# Side-chain changes in a helical minibinder against GcvH

The starting design is a 63-residue minibinder that lays two helices against strands and neighboring loops of GcvH, a glycine cleavage system protein from a Syntrophomonadaceae bacterium.

Target: MSNKNYEFPSDLLYNRQNYWLKKTEGRVRVGLSDYGQNTVGDVLYLELGQEGQKLQQGEEFGSIEAGKWVGTLQAPIRGRIAAVHDELSGKPAAINNSPYQSGWLYEMDNVDESQLKGMMDVNEYRAWVQEQIKLEEQECQYNG

Starting design: DLERLFVQLRFLHAIKRSLREMLKEAKGDREASARVEAALAELAGIEKAHEQRMNREIRRRAQ

The two are predicted to dock like this:
């Protein structure tokens, strides 16, 4: 297991699926956190939704194939996709190399801000991540 | 064979894309839409099971 110091920008909101959300005027930008990208490994293949697509919370909008994990991406909040990071499919490693900047996934509009009350601030997310790392270390020792 | 499993997953995703296009084309036809939605639901189960199998194999190789 990698023993890394992860980045946690303080101006973001986070959830337990390792999405970060950045509220901007009229939009919410969504990406995978530094811890999240490390958990899935080197991203090899990525599908994202389409501009104009309406999503409910938990609805599938895409998929990831990575070195440590494969699975679908579920929307962290309800809204409409206002923009998709089109270049990311050709350069999926940006998720790993720059998760908070060039690695963003999509932006949403029509977001009811009340949904953001359920997100974690940086202190809550950092603490939760440290607990996940601790649990992972216990599993490694037990299997070892 | 993990590489074979990746190829199969991409095939499942291609089928899913095709079914989603068929659903858009069936807009306004309730019976056709219901049939395509049922097919998507069945595919989702197959996809989930396939992903779980792949993730178990990935974890085993990491040990």
């Amino acid at each position: 297991m990698s023993n890394k110091n992860y980045e946690f920008p303080s101006d973001l909101l986070y959830n337990r699926q390792n999405y970060w959300l950045k509220k901007t005027e009229g939009r919410v930008r969504v990406g995978l956190s530094d811890y999240g990208q490390n958990t899935v490994g080197d991203v090899l293949y990525l599908e994202l939704g389409q501009e104009g697509q309406k999503l409910q919370q938990g609805e599938e909008f895409g998929s990831i194939e990575a070195g440590k994990w494969v699975g679908t991406l579920q929307a962290p909040i309800r809204g409409r996709i206002a923009a998709v990071h089109d270049e990311l499919s050709g350069k999926p490693a940006a998720i790993n190399n720059s998760p908070y900047q060039s690695g963003w996934l999509y932006e949403m509009d029509n977001v009811d801000e009340s949904q953001l009350k359920g997100m974690m601030d940086v202190n809550e997310y950092r603490a939760w991540v440290q607990e996940q790392i601790k649990l992972e270390e216990q599993e490694c020792q037990y299997n070892g | 064979d993990l590489e074979r499993l990746f190829v199969q997953l991409r095939f499942l995703h291609a089928i899913k894309r095709s079914l989603r296009e068929m659903l858009k084309e069936a807009k306004g036809d309730r019976e056709a839409s219901a049939r395509v939605e049922a097919a998507l639901a069945e595919l989702a189960g197959i996809e989930k099971a396939h992903e779980q199998r792949m993730n178990r194999e990935i974890r085993r190789r990491a040990q």

On helix 1, F6 and L9 rest against target E65 and V70, while R10, K16, R17 and R20 form salt bridges among target E65, E60 and E47. Helix 2 follows target K68 through G71, with binder N55 hydrogen-bonding to the V70 backbone. Every structure and outcome here comes from computation, not from an assay.

## L9Y

Once L9Y is introduced, the binder is predicted to bind more tightly. Leucine touches target E65 and V70, whereas tyrosine lies against E65 alone, so the contacts do not explain the gain. This variant becomes the running best.

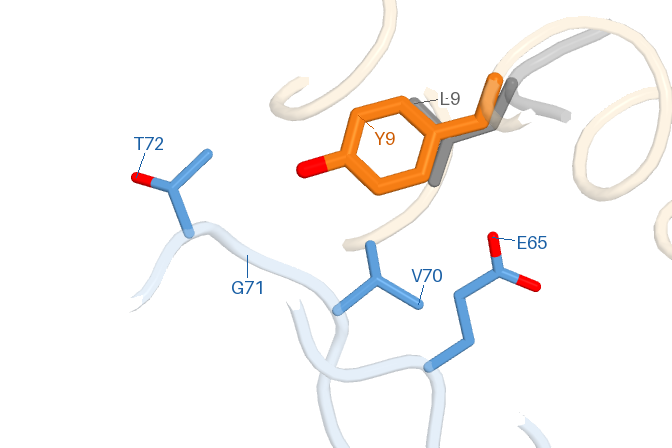
L9Y beside target E65 and V70, with the old side chain gray, the new one orange and target residues blue. Dashes in these pictures mark polar contacts in a single prediction; some don't hold up in repeat predictions, and the text doesn't count them.

## E51R, Q52R and N55Q

What E51R, Q52R and N55Q produce is much weaker predicted binding. Beforehand, E51 meets target V70 and G71, N55 bonds to the V70 backbone, and Q52 has no lasting contact. The variant cannot be placed reliably, and no single mutation can be blamed.

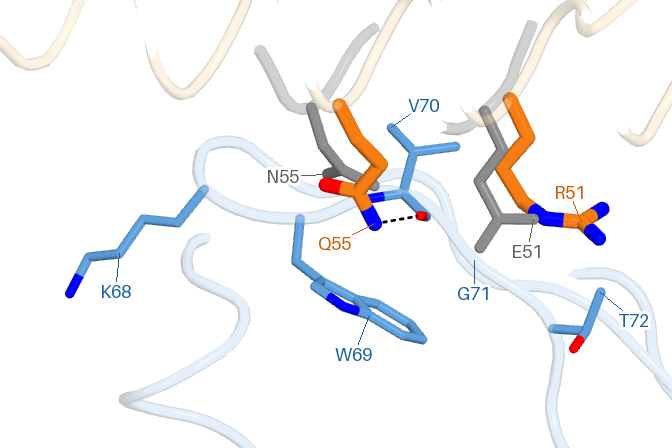
E51R and N55Q near target W69, V70 and G71.

## R10Q

The R10Q variant is predicted to bind far less strongly than the running best. Arginine lies against target Y45 and forms a salt bridge with E65. Neutral glutamine cannot supply that charge pairing, which may be why no dependable complex emerges.

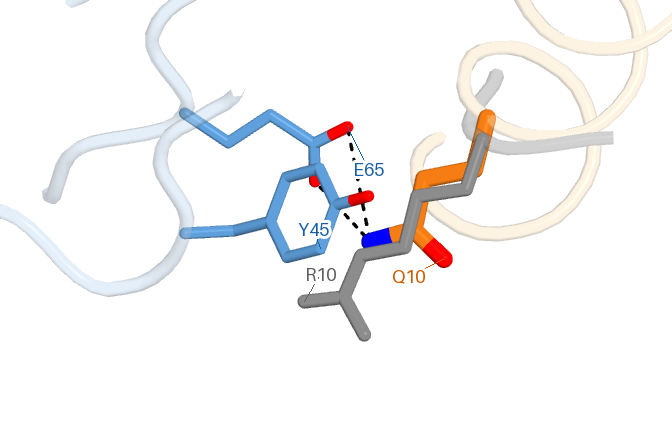
R10Q near target Y45 and E65.

## F6R, R17N and Q52R

With F6R, R17N and Q52R, the modelled binder becomes tighter. Position 6 trades contact with target V70 for contact with L44, a salt bridge to E65 and a hydrogen bond to the A66 backbone. N17 hydrogen-bonds to target E47 in place of a salt bridge, and position 52 stays unengaged. Binder Y9 also reaches target V70, and H13 engages target E47. R6 looks well suited to this acidic patch, but its share is not isolated. All three mutations carry forward.

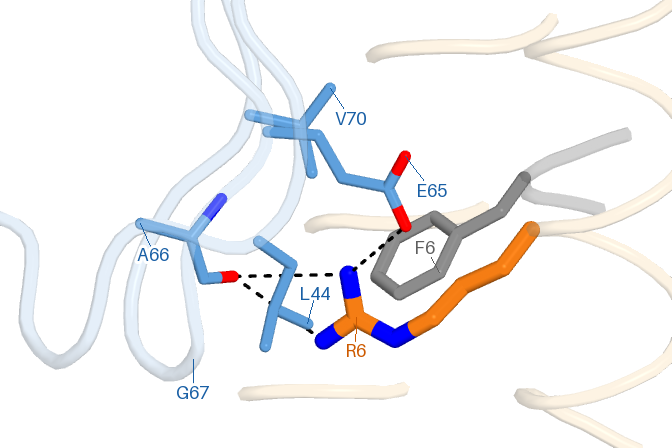
F6R among target L44, E65, A66 and V70.

## R6K, Y9I and K24L

R6K, Y9I and K24L together yield much weaker computed binding, with no trustworthy placement. They remove the arginine bonded to target E65 and A66, the ring against E65 and V70, and a hydrogen bond to target Q50. Keeping a positive charge at position 6 is not enough in this combination.

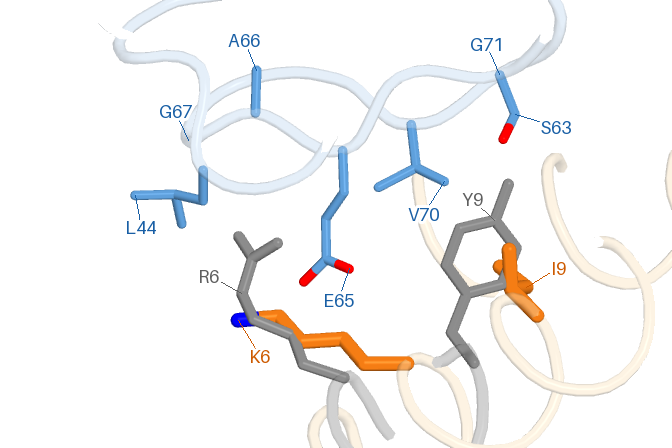
R6K and Y9I near target E65, A66 and V70.

## K16R

The K16R variant is expected to bind about as strongly as the running best. Lysine only grazes target E47 and E60, and arginine only grazes E47, so little seems at stake in the exchange. K16 stays.

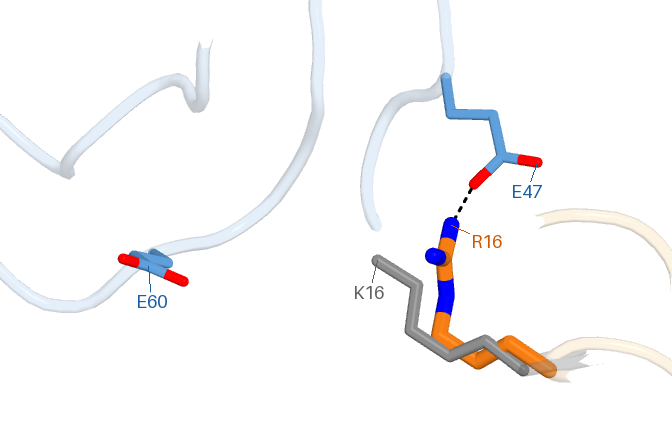
K16R near target E47 and E60.

## M54F

Once M54F is introduced, predicted binding weakens. Both side chains touch target V70, but R6 loses its bond to the target A66 backbone and H13 lets go of target E47, despite gains at binder R10 and R20. The rigid ring may shift how helix 1 sits.

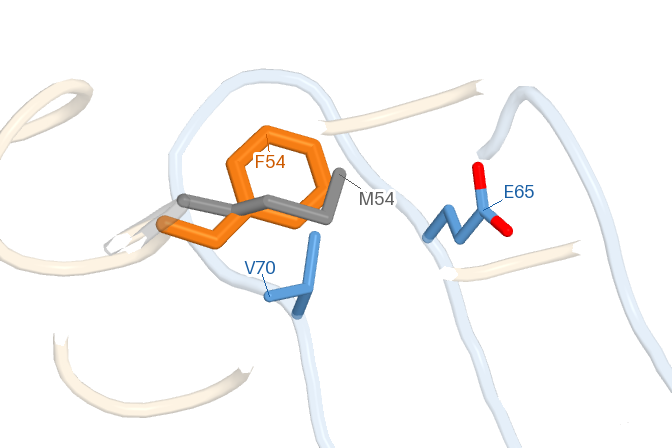
M54F beside target E65 and V70.

## K27R, N55Q and I58L

What K27R, N55Q and I58L produce is weaker modelled binding. Loop position 27 stays clear of the target, and Q55 retains the bond to the target V70 backbone. Position 58 moves from target K68 and W69 to W69 and V70, while H13 loses its hydrogen bond to target E47. The mutations' effects cannot be separated.

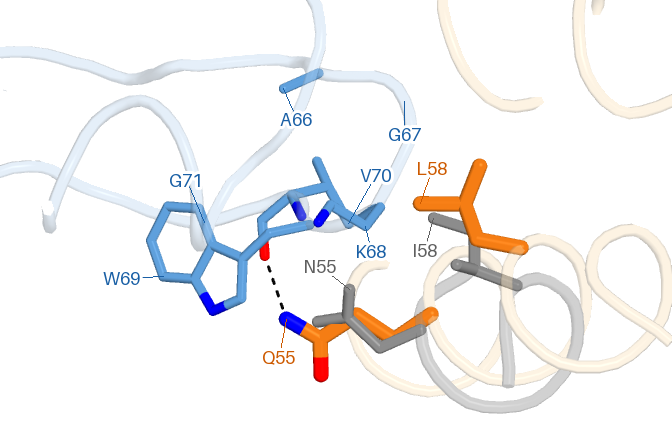
I58L and N55Q along target K68, W69 and V70.

## Y9M, E51Q and I58D

The variant with Y9M, E51Q and I58D is predicted to bind far less strongly, and its position is uncertain. The original residues touch target E65 and V70, G71, and K68 and W69, respectively. Aspartate might seem a partner for K68, but it gives up isoleucine's nonpolar surface, one of several possible causes.

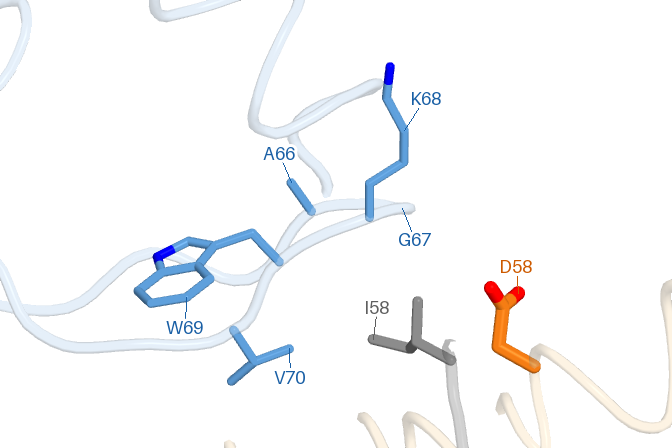
I58D near target K68 and W69.

## R6L, R10K and N55Y

With R6L, R10K and N55Y, computed binding becomes much weaker and no credible arrangement is found. Both arginines that pair with target E65 are replaced, along with the asparagine bonded to the V70 backbone, plausibly unsettling both helices at once.

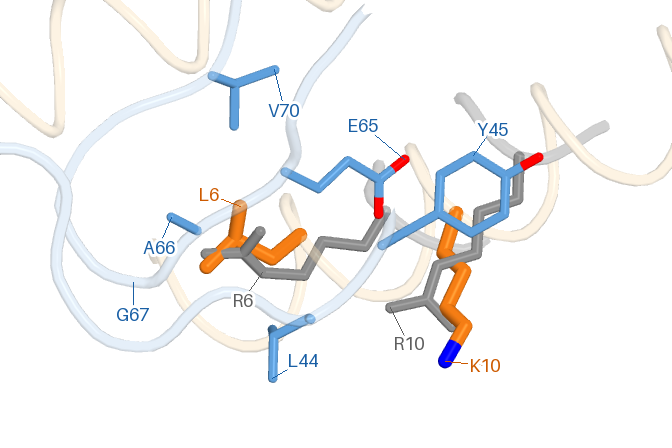
R6L and R10K near target L44, Y45 and E65.

## K16P

K16P produces weaker predicted binding. Lysine's faint contacts with target E47 and E60 disappear. Since those are marginal, the likelier cause is proline itself, which lacks a backbone NH and tends to distort a helix.

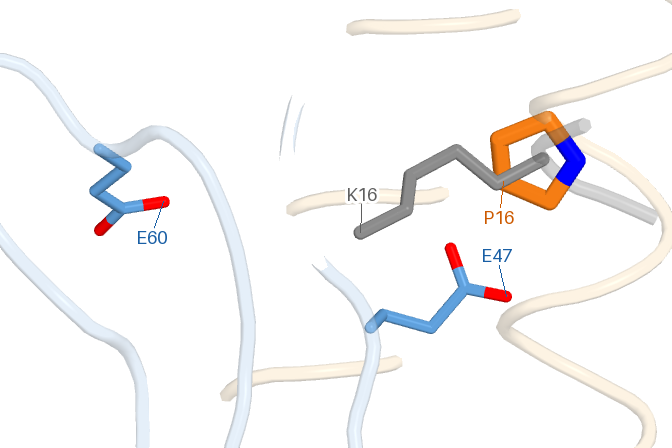
K16P near target E47 and E60.

## R10V

The R10V variant is modelled as binding less strongly than the running best. Valine scarcely reaches target Y45 and E65, the salt bridge is gone, and H13 loses its hydrogen bond to target E47. As with R10Q, arginine's reach and charge appear to matter.

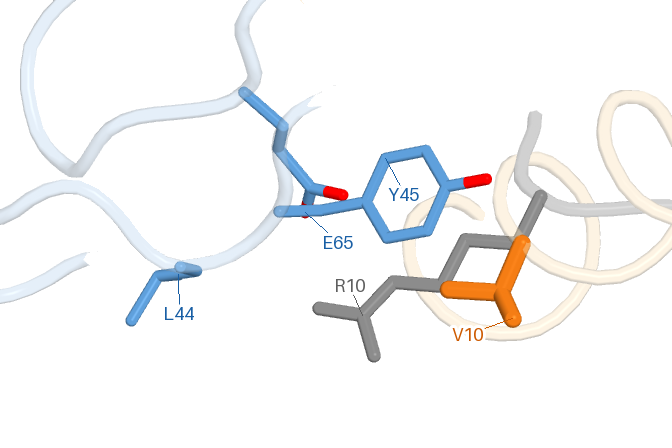
R10V near target Y45 and E65.

## E51D

Once E51D is introduced, the binder is predicted to bind much more tightly. Glutamate touches target G71, whereas aspartate sits against V70. Binder Y9 gains target Y45, R10 bonds to the L44 backbone, and K16 forms a salt bridge with target E47, although H13 releases target S63 and I58 leaves W69. The shorter side chain may let the helices settle more favorably. This variant becomes the running best.

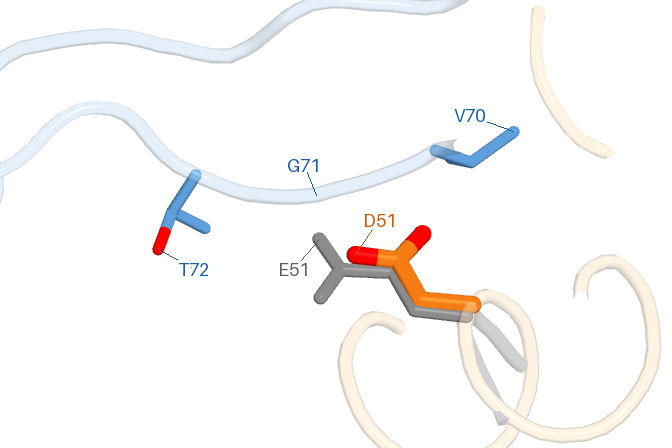
E51D beside target V70 and G71.

## M54Y

What M54Y produces is much weaker computed binding. Methionine lies against target E65 and V70, but tyrosine hydrogen-bonds to target D42 and touches K68, with the binder docked differently. Together with M54F, this suggests that an aromatic ring fits poorly here.

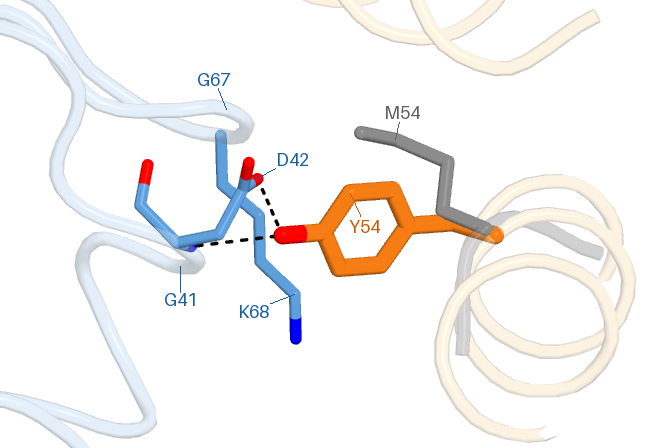
M54Y near target D42 and K68, with the old binder laid onto the new pose.

## Y9R, M54N and N55V

The variant with Y9R, M54N and N55V is expected to bind far less strongly, and it finds no reliable placement. All three original residues touch target V70, so the mutations jointly alter its nonpolar cover and remove the amide bonded to its backbone.

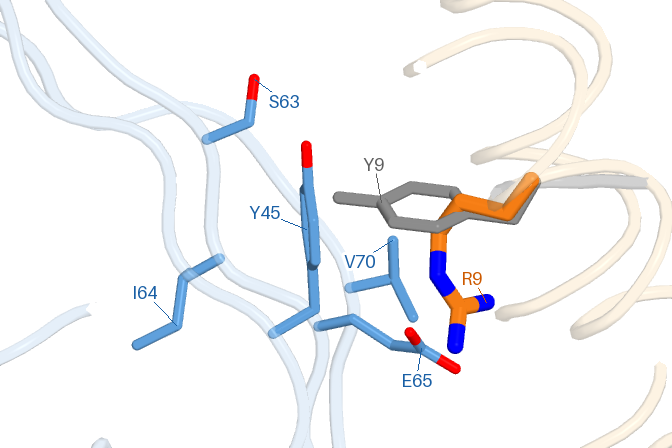
Y9R near target Y45, E65 and V70, with the variant laid onto the earlier design's pose.

## H13N

With H13N, the modelled binder becomes much weaker. Histidine lies against target Y45 and E47 and hydrogen-bonds to the latter. Asparagine keeps Y45 but bonds to target S63 instead. Despite new bonds from Y9 and K16, R10 loses the target L44 backbone and K48 loses target E60. Histidine may help hold the helix in register.

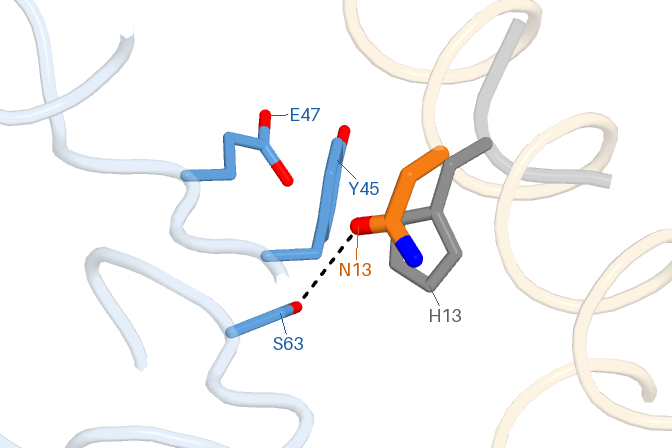
H13N among target Y45, E47 and S63.

## N55L

N55L produces much weaker predicted binding, leaving the complex poorly defined. Leucine is similar in size to asparagine, but its side chain cannot hydrogen-bond to the target V70 backbone, which suggests that this bond anchors helix 2.

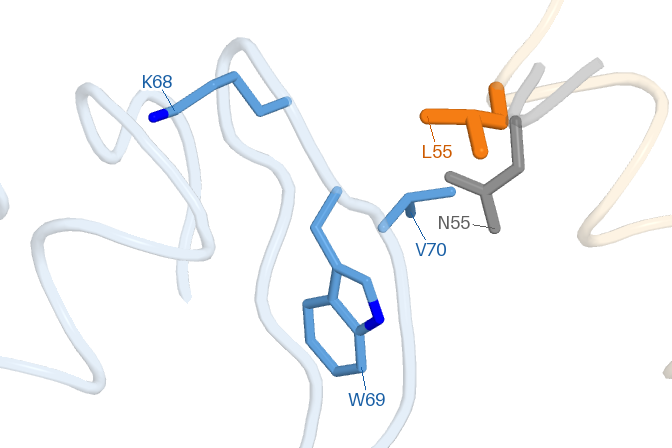
N55L near target W69 and V70.

## R6Q, Y9W and R10Q

The variant with R6Q, Y9W and R10Q is predicted to bind far less strongly than the running best. Q6 hydrogen-bonds to target E65 and Q10 merely brushes it, so both salt bridges go. W9 gains target S63 and I64 but leaves V70. Binder K16 and R20 lose their pairing with target E47, and the binder's own E47 approaches the like-charged target E60. Lost charge pairing is a plausible cause, though tryptophan is not tested alone.

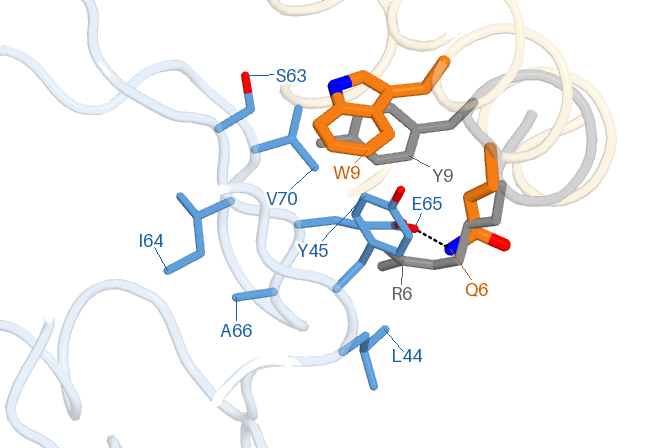
Y9W and R6Q among target Y45, S63, E65 and V70.

## What the target favors

The best design carries F6R, L9Y, R17N, E51D and Q52R. Its interface is confidently modelled, and it is predicted to bind much more tightly than the start.

Final design: DLERLRVQYRFLHAIKNSLREMLKEAKGDREASARVEAALAELAGIEKAHDRRMNREIRRRAQ

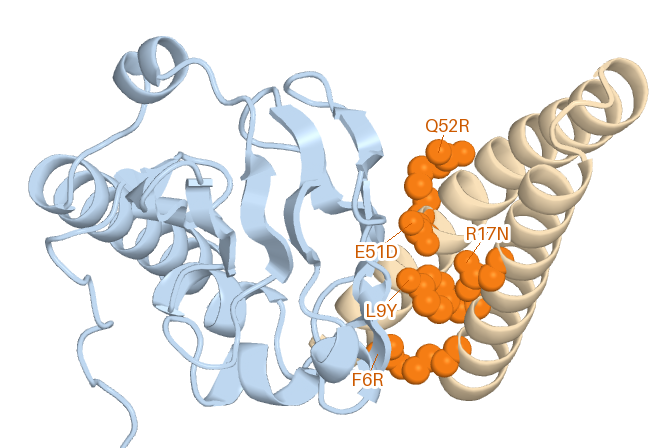
The final complex, with the target pale blue, the binder pale orange and side chains that differ from the start as orange spheres.

On helix 1, the predictions favor positive and hydrogen-bonding side chains facing the target's glutamates. Arginines at 6 and 10 pair with target E65 and reach nearby backbone, with the evidence firmer for R10. Tyrosine at 9 spans target Y45, E65 and V70. Histidine at 13 engages target E47, supported by binder K16, N17 and R20.

On helix 2, they favor a close fit around target V70: a short aspartate at 51, a flexible methionine at 54 and an asparagine at 55 for the backbone bond. Binder K48 pairs with target E60 and I58 rests against target K68, though neither is tested alone.

The predictions argue against glutamine or valine at 10, asparagine at 13, proline within helix 1, aromatic rings at 54 and a nonpolar side chain at 55.